Target, an anti-anti-sigma factor from *Planctomicrobium piriforme*: MTGMQSSFFEVQQHGDVALLVLTPDRMTEEENLEQLDRDWVALTDTYQIRHIVLDLSAVQYMTSAAIAKLIALHRRLVRNEGQLVLCSLQPEVTGTLATSHLLSYFKVAGTPAEALALYA

Starting nanobody, numbered sequentially along the chain: QVQLVESGGGLVQAGASLRLSCAASGSDFNSPISILGWYRQAPGKQRELVAAIYIFINKINYADSVKGRFTISRDRAKNMVYLQMNSLKPEDTAVYYCNFEYLRGGKTYNSWGQGTQVTVSS

Modelled complex:
């Protein structure tokens, strides 16, 4: 897939599912998180994308501010009758979500292929 | 960057049909996160959406005033966007603009054509 790139994720199109591969290894800086959130709002609200897989394979850890942005994305998608699937979580991110009681809140798959299969 | 050139406007009688064309060029026209649209602006009014194709989700949306009469389409091989306008009414008189909106590098970009005049006489 060619075309669009965000400074914080790459997009692959799989039918009507957008696979977003996050590029930062640390989701910590407030300015970067606000730009990422603006990009996600555009995808859901302007471009009406309803089905997202978020590939966190590059992400080594997240702050509570970053988790808040994930929660906001999930809520926007659910409100718009869509879905968010997270995949490729590293152990530290898995632990952070587990400690925050959010692993069952999000739909999580092991790999991008498994996540995409949930939309089939 | 995307350049758009409209054609096909003119003066027609009420009830007639007209087909607008929009020739697109530029590397960003292949962006999957994008919207192809036709807008119109009548004298003294704000520009309004007529029809749009939401490219990623392959969904078409029409303004209520044109539903059932107008059809947006595209020919991806020729980089053309079309607006077929049937059962034209004097209220459809406006300058019609082709638009391509896309997301690149975290920013939304808009490209507009120069517009083509459609005049529908009663």
């Amino acid at each position: 897939m060619t075309g669009m790139q965000s400074s914080f994720f790459e997009v692959q199109q799989h039918g009507d599912v957008a696979l977003l591969v996050l590029t930062p290894d640390r989701m910590t800086e407030e300015e970067n998180l606000e730009q990422l959130d603006r990009d996600w709002v555009a995808l859901t609200d302007t471009y009406q994308i309803r089905h997202i897989v978020l590939d966190l394979s590059a992400v080594q850890y997240m702050t509570s501010a970053a988790i808040a942005k994930l929660i906001a994305l999930h809520r926007r998608l659910v409100r718009n009758e869509g879905q968010l699937v997270l995949c490729s979580l590293q152990p530290e991110v898995t632990g952070t979500l587990a400690t925050s009681h959010l692993l069952s809140y999000f739909k999580v798959a092991g790999t991008p292929a498994e996540a995409l299969a949930l939309y089939a | 960057q995307v350049q758009l050139v409209e054609s096909g406007g003119g003066l027609v009688q009420a009830g007639a049909s007209l087909r607008l064309s929009c020739a697109a060029s530029g590397s960003d026209f292949n962006s999957p996160i994008s919207i192809l649209g036709w807008y119109r602006q009548a004298p003294g009014k704000q520009r309004e959406l007529v029809a749009a194709i939401y490219i990623f989700i392959n969904k078409i949306n029409y303004a209520d005033s044109v539903k059932g009469r107008f059809t947006i389409s595209r020919d991806r091989a020729k980089n053309m966007v079309y607006l077929q306008m049937n059962s034209l009414k004097p209220e459809d008189t406006a300058v019609y603009y082709c638009n391509f909106e896309y997301l690149r590098g975290g920013k939304t970009y808009n490209s507009w054509g120069q517009g083509t005049q459609v005049t529908v006489s009663s």

The structures and the binding outcomes described here are all computed estimates of interface quality, and no experiment stands behind them.

## Design 1: F56L and L103I

Two mutations were made together in the starting nanobody, the first reference. F56L is in CDR2, where the binder's Phe56 packed against the target's Gln13, Asp16, Val17, Ala18 and Ile49. L103I is in CDR3, where Leu103 packed on Leu43 and Tyr47 of a target helix and its backbone hydrogen-bonded to Tyr47.

The design came out far behind in the prediction, and the reference stood. The model no longer settled on a placement for the binder, so there are no new contacts to read. Leucine is smaller than phenylalanine and lacks its ring, which may have mattered at 56, but this pair cannot separate the two changes.

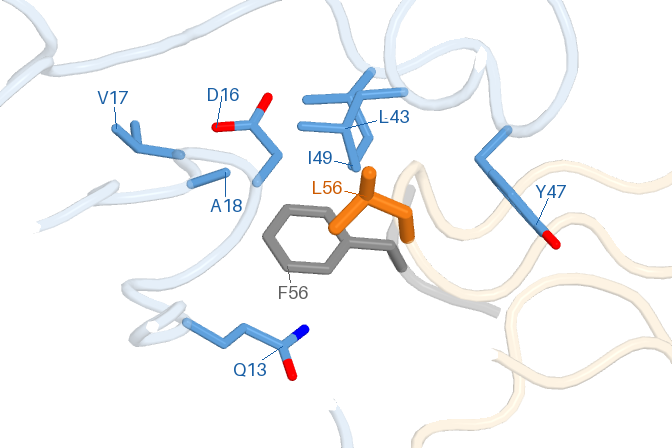
F56L, with the old side chain in gray, the new one in orange and target residues including Gln13, Val17, Ala18 and Ile49 in blue; the variant is laid onto the earlier design's pose. Only one of the repeated predictions is pictured each time, with dashes for its possible hydrogen bonds; the text goes by what most predictions agree on, which may be fewer bonds.

## Design 2: I33Y and L103F

Ile33, in CDR1, packed on the target's Leu43 and Tyr47, the same two helix residues that Leu103 touched from CDR3. I33Y put a larger, more polar aromatic at the first position, and L103F a larger, purely hydrophobic one at the second.

The modelled interaction got much weaker, and the starting nanobody remained the reference. Again no dependable binding pose emerged. Two bulkier side chains facing the same pair of target residues may have been too much to fit, though the result does not say which mutation did the harm.

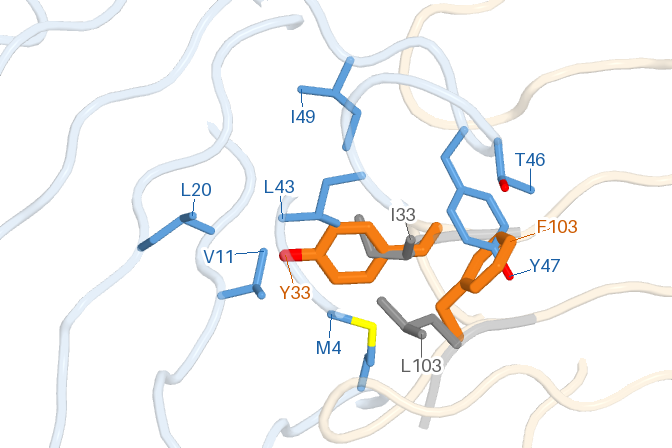
I33Y and L103F near the target's Leu43, Thr46 and Tyr47, with the variant laid onto the earlier design's pose.

## Design 3: L103F

Here L103F was the only mutation, made in the starting nanobody. It exchanged the Leu103 side chain resting on the target's Leu43 and Tyr47 for a phenylalanine.

This design came out ahead in the prediction and became the new reference. Phe103 kept Leu43 and Tyr47, along with the backbone hydrogen bond to Tyr47, and also reached Phe9, Asp39 and Ala42. A larger hydrophobic ring probably covers more of this mostly nonpolar patch. The result also points to I33Y as the likely source of trouble in the previous pair.

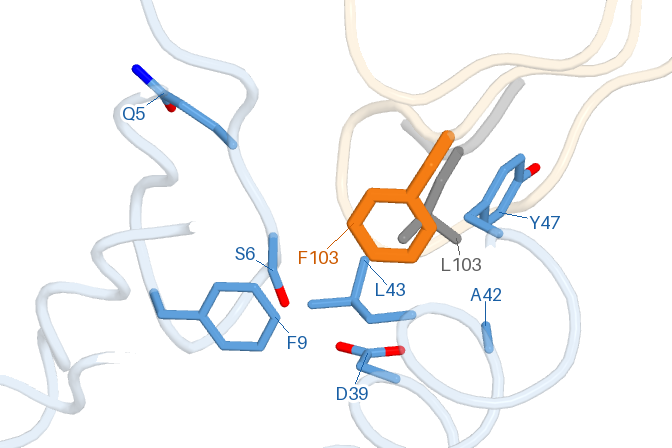
L103F among the target's Phe9, Asp39, Ala42, Leu43 and Tyr47.

## Design 4: I57T and N58G

Both mutations were in CDR2, with Phe103 in place. Ile57 packed on the target's Gln48, in a loop, while the neighbouring Asn58 had no steady contact with the target. I57T substituted a smaller, more polar side chain, and N58G removed a side chain altogether.

The design was predicted to impair binding severely, so the reference did not change. No reliable pose was left to examine. Losing hydrophobic surface at 57 may have contributed, but glycine can also loosen a loop, and the two effects were not tested apart.

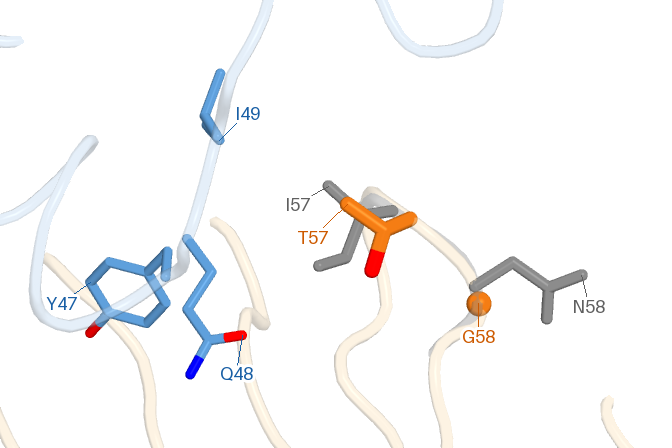
I57T and N58G beside the target's Tyr47, Gln48 and Ile49, with the variant laid onto the earlier design's pose.

## Design 5: E101L and G106L

In CDR3, Glu101 packed on the target's Tyr47, and Gly106 formed a backbone-to-backbone hydrogen bond with Gln5. E101L replaced a charged side chain with a greasy one, and G106L added a bulky side chain where there had been none.

The modelled interaction became far weaker, and the reference carried on unchanged. Neither leucine could be assigned trustworthy contacts. Bulk at 106 could have disturbed a close backbone approach, but the loss may equally belong to position 101.

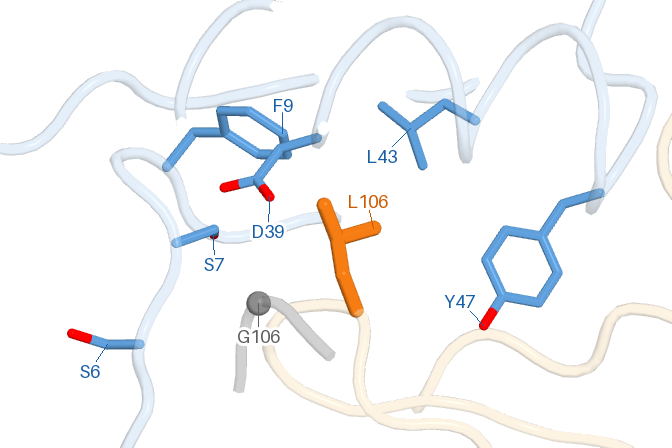
G106L near the target's Ser6, Ser7, Phe9, Asp39 and Tyr47.

## Design 6: G105P

Gly105 sits one residue earlier in CDR3, and in this reference it too paired backbone to backbone with the target's Gln5. G105P replaced the most flexible residue with the most rigid.

The design fell far behind in the prediction and was not carried forward. The binder had no well-defined placement. Proline lacks the backbone NH that glycine has and restricts the chain, so the loop may not have been able to keep its shape in this sequence.

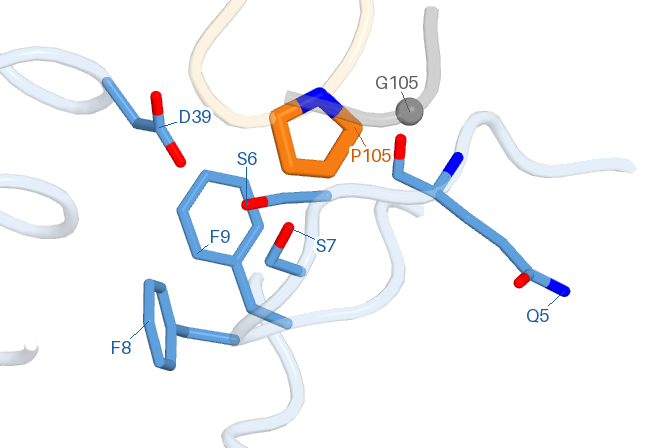
G105P near the target's Gln5, Ser6, Ser7 and Phe9, with the variant laid onto the earlier design's pose.

## Design 7: P32Y and F103W

Pro32, in CDR1, packed on the target's Met4. Phe103 packed on Phe9, Asp39, Ala42, Leu43 and Tyr47, with its backbone hydrogen-bonded to Tyr47. P32Y and F103W both introduced larger aromatic side chains.

Binding was predicted to be much poorer, and Pro32 and Phe103 were retained. The modelled complex had no consistent arrangement. Tryptophan may exceed the room that phenylalanine fills, but P32Y came with it, so that remains a suspicion.

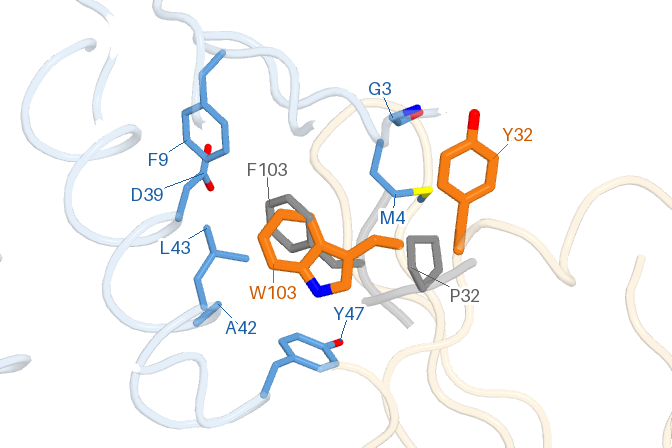
P32Y and F103W near the target's Met4, Phe9, Ala42, Leu43 and Tyr47, with the variant laid onto the earlier design's pose.

## Design 8: F56L

F56L returned by itself, now with Phe103 in the background. Phe56 still packed on the target's Gln13, Asp16, Val17, Ala18 and Ile49.

The design came out far behind, and Phe56 stayed. The pose was lost once more, this time with no second mutation to share the blame. The smaller, non-aromatic leucine probably cannot replace the broad contact made by the phenylalanine ring.

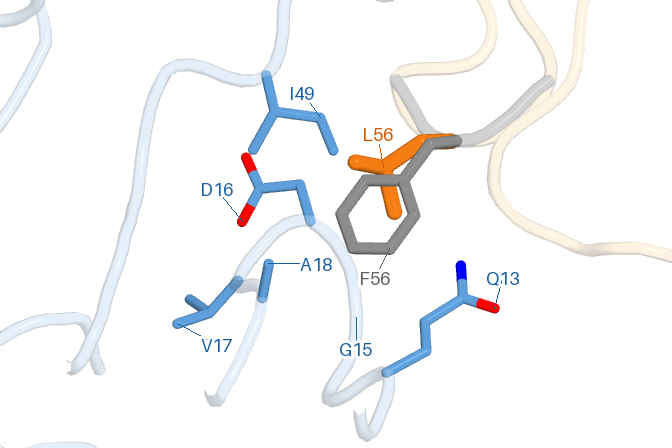
F56L against the target's Gln13, Asp16, Val17, Ala18 and Ile49, with the variant laid onto the earlier design's pose.

## Design 9: E101N

Glu101 in CDR3 still packed on the target's Tyr47. E101N exchanged its negative charge for a neutral, somewhat shorter amide.

The modelled interaction got stronger, and Asn101 joined Phe103 in the new reference. Asn101 kept its packing on Tyr47 and added a hydrogen bond to it. A neutral polar group probably suits the edge of this tyrosine better than a full charge.

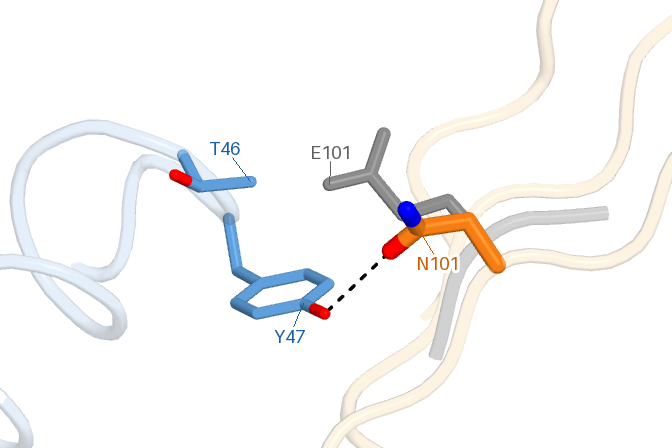
E101N beside the target's Thr46 and Tyr47.

## Design 10: Y54W and F103N

Tyr54, in CDR2, packed on the target's Gln48, while Phe103 held its place against Phe9, Asp39, Ala42, Leu43 and Tyr47. Y54W enlarged the first aromatic, and F103N replaced the second with a small polar side chain.

The design was predicted to bind far less well, and the reference was kept. No stable interface came out of the model. Asparagine offers little to a largely hydrophobic patch, which may explain much of the loss, but the effect of Y54W is unknown.

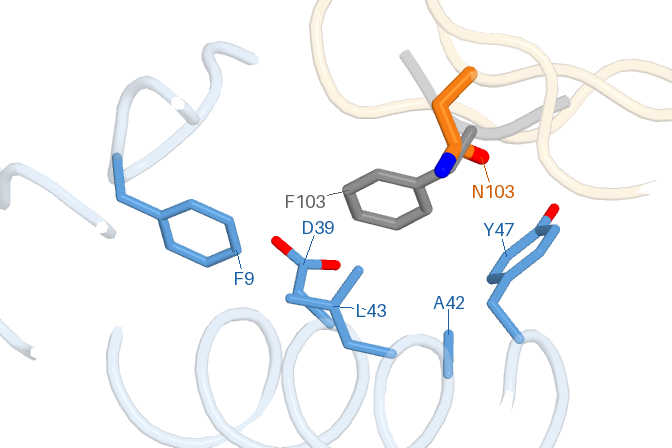
F103N facing the target's Phe9, Asp39, Ala42, Leu43 and Tyr47, with the variant laid onto the earlier design's pose.

## Design 11: G105P and N110D

G105P came back, now in a binder carrying Asn101 and paired with N110D, also in CDR3. In this reference Gly105 only grazed the target's Ser6 and Ser7, and Asn110 had no steady target contact.

The design came out ahead in the prediction, and both mutations were carried forward. Pro105 packed on Ser7, Phe9 and Val11, and the backbone of Gly106 gained a hydrogen bond to Asp39, while Thr108 lost one to Tyr47. Proline's nonpolar ring probably suits Phe9 and Val11. Asp110 still touched nothing on the target. Whether Asn101, Asp110 or both made the proline tolerable was not tested.

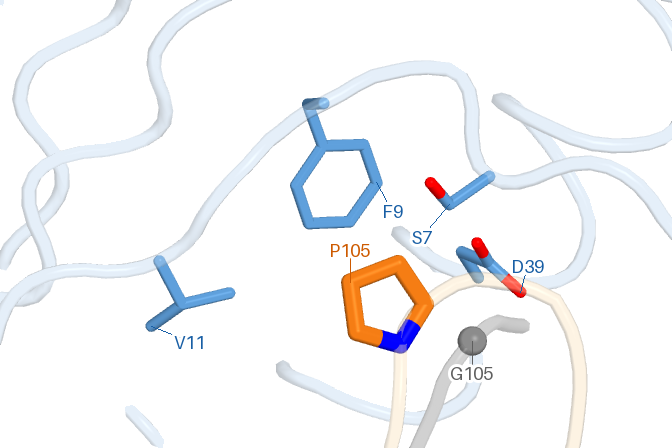
G105P with the target's Ser7, Phe9, Val11 and Asp39.

## Design 12: I35L

Ile35, in CDR1, packed on the target's Thr46 and Tyr47. I35L kept the side chain hydrophobic and the same size but moved its branch point.

This design came out behind, and Ile35 stayed. Leu35 held on to Tyr47 but lost Thr46. Since size and polarity hardly differ, side-chain shape is the likeliest reason.

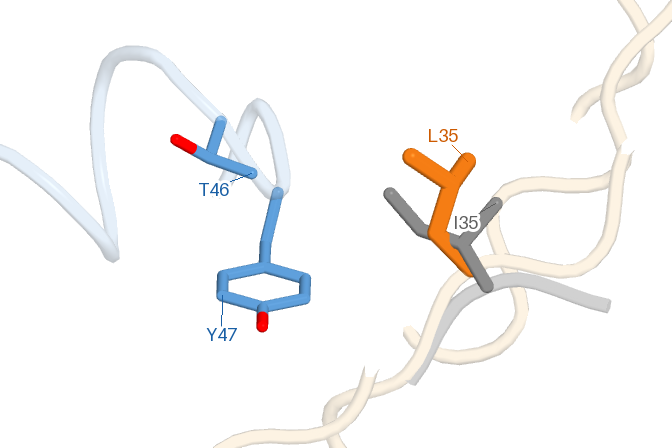
I35L beside the target's Thr46 and Tyr47.

## Design 13: K59L

Lys59, in CDR2, hydrogen-bonded to the target's Gln48. K59L replaced this long, charged side chain with a hydrophobic one.

The prediction dropped a long way, and the reference was unchanged. The binder could no longer be placed with confidence. Leucine cannot form the hydrogen bond to Gln48, and its loss probably counted.

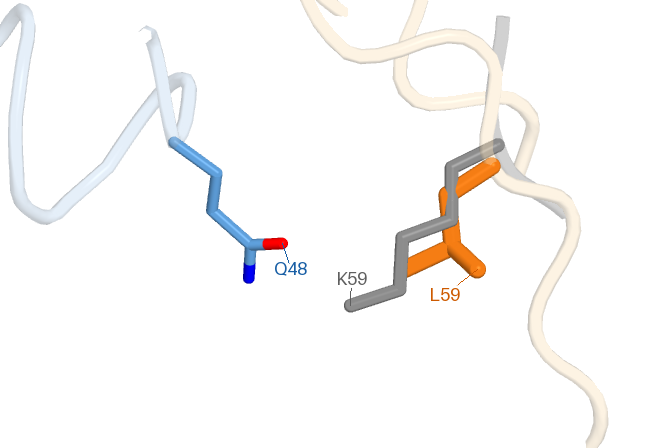
K59L near the target's Gln48, with the variant laid onto the earlier design's pose.

## Design 14: F103Y and P105R

F103Y added a hydroxyl to the ring packed on the target's Phe9, Asp39, Ala42, Leu43 and Tyr47. P105R replaced the proline resting on Ser7, Phe9 and Val11 with a long, positively charged side chain.

The modelled interaction got weaker, and both original residues were kept. Tyr103 lost Ala42, and Arg105 made only slight contact with Gln5. Gly106 lost its backbone hydrogen bonds to Gln35 and Asp39, and Lys59 now lay near the like-charged Arg50. Thr108 regained a hydrogen bond to Tyr47, evidently too little to compensate. Arginine's charge is a poor match for Phe9 and Val11, though F103Y may share responsibility.

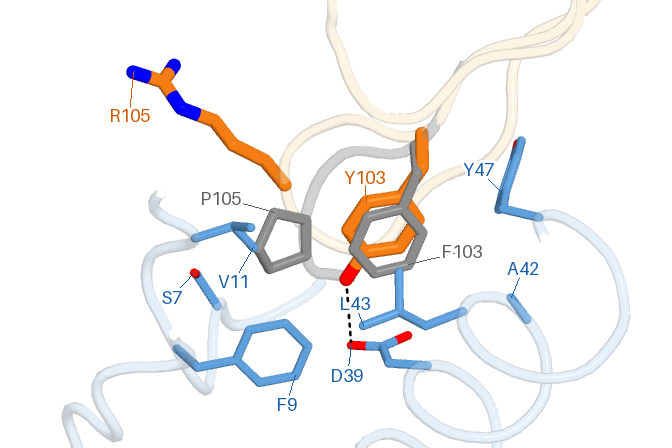
F103Y and P105R near the target's Ser7, Phe9, Val11, Asp39 and Leu43.

## Design 15: N101L

Asn101 packed on and hydrogen-bonded to the target's Tyr47. N101L kept a side chain of roughly similar size but removed its polarity.

The design came out far behind, and Asn101 remained. The binder settled in a different pose, with Leu101 packed on Arg75 instead. Leucine cannot make the hydrogen bond to Tyr47, which may have helped hold the original arrangement.

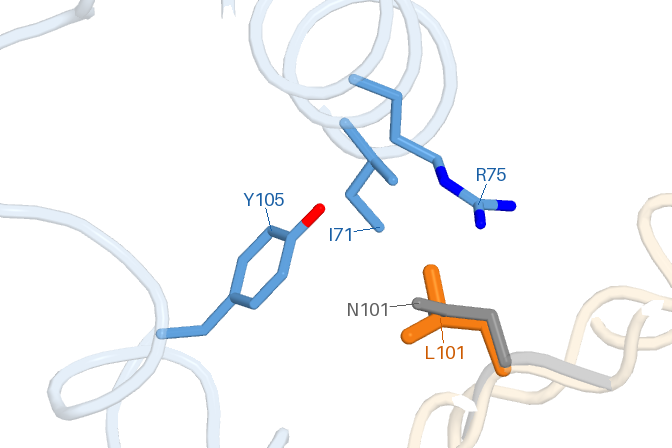
N101L near the target's Ile71, Arg75 and Tyr105, with the old binder laid onto the new pose.

## Design 16: K59T

Lys59 was changed again, this time by K59T. The threonine is polar, like the lysine that hydrogen-bonded to the target's Gln48, but shorter and uncharged.

Binding was predicted to suffer badly, and the lysine was kept. No firm pose survived. Because threonine can still hydrogen-bond, polarity alone does not seem to be enough; lysine's length, its charge or both probably matter.

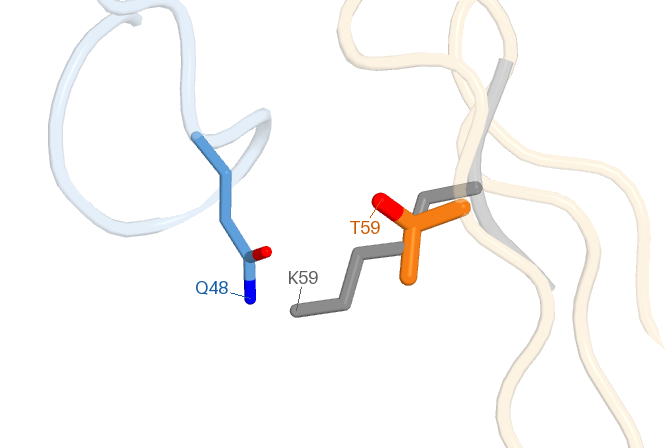
K59T near the target's Gln48, with the variant laid onto the earlier design's pose.

## Design 17: F103Y

F103Y was now made without any change at 105. Phe103 packed on the target's Phe9, Asp39, Ala42, Leu43 and Tyr47.

It came out behind, so the reference held. Tyr103 gained a hydrogen bond to Asp39 but lost its packing on Ala42. The added polarity probably costs more in this patch than the new bond returns.

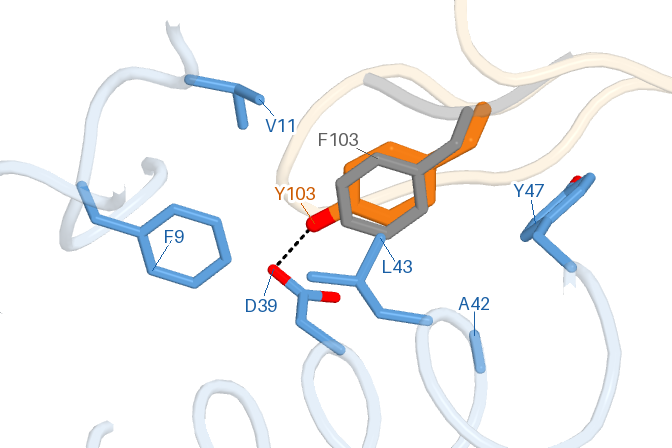
F103Y among the target's Phe9, Asp39, Ala42, Leu43 and Tyr47.

## The best design and what this target wants

The best design was the one that introduced G105P and N110D. Relative to the start it carries L103F, E101N, G105P and N110D, and it is predicted to bind far better.

Final nanobody: QVQLVESGGGLVQAGASLRLSCAASGSDFNSPISILGWYRQAPGKQRELVAAIYIFINKINYADSVKGRFTISRDRAKNMVYLQMNSLKPEDTAVYYCNFNYFRPGKTYDSWGQGTQVTVSS

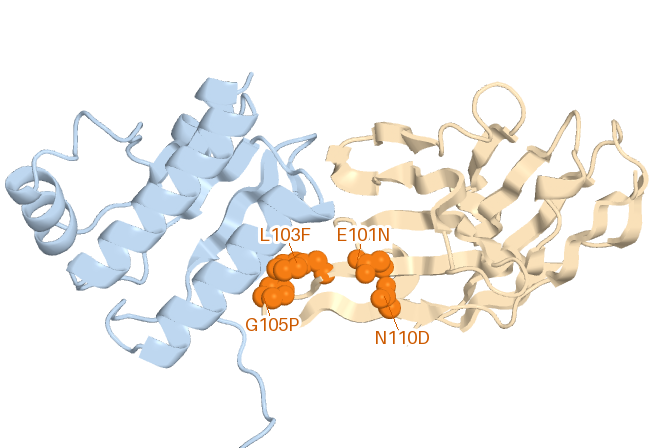
The whole final complex, with the target in pale blue, the binder in pale orange and the side chains that differ from the start as orange spheres.

The predictions favor a binder that covers two hydrophobic areas and places a few polar groups at their edges. The first area, formed by the target's Phe9, Ala42 and Leu43 with Tyr47 alongside, favors phenylalanine at binder position 103. Leucine was adequate but weaker, and tyrosine fell short. Isoleucine, tryptophan and asparagine failed only in combination with other mutations, so the case against them is less certain. The second area, around Val17, Ala18 and Ile49, favors phenylalanine at 56, and leucine there should be avoided.

CDR1 supports the first area with isoleucines at 33 and 35. Leucine at 35 was somewhat worse, and tyrosine at 33 looks harmful.

Tyr47 favors a neutral polar partner, with asparagine at 101 ahead of glutamate and far ahead of leucine. Gln48 favors lysine at 59; neither a hydrophobic replacement nor a short polar one sufficed.

Position 105 depends on its surroundings. Proline packs well beside Phe9 and Val11 in the final sequence, but it failed in an earlier one, so it should be tested together with its neighbours. Arginine there looks unpromising. Caution is also sensible at 32, 54, 57, 58 and 106, where every change tried came out far behind, but always alongside another mutation.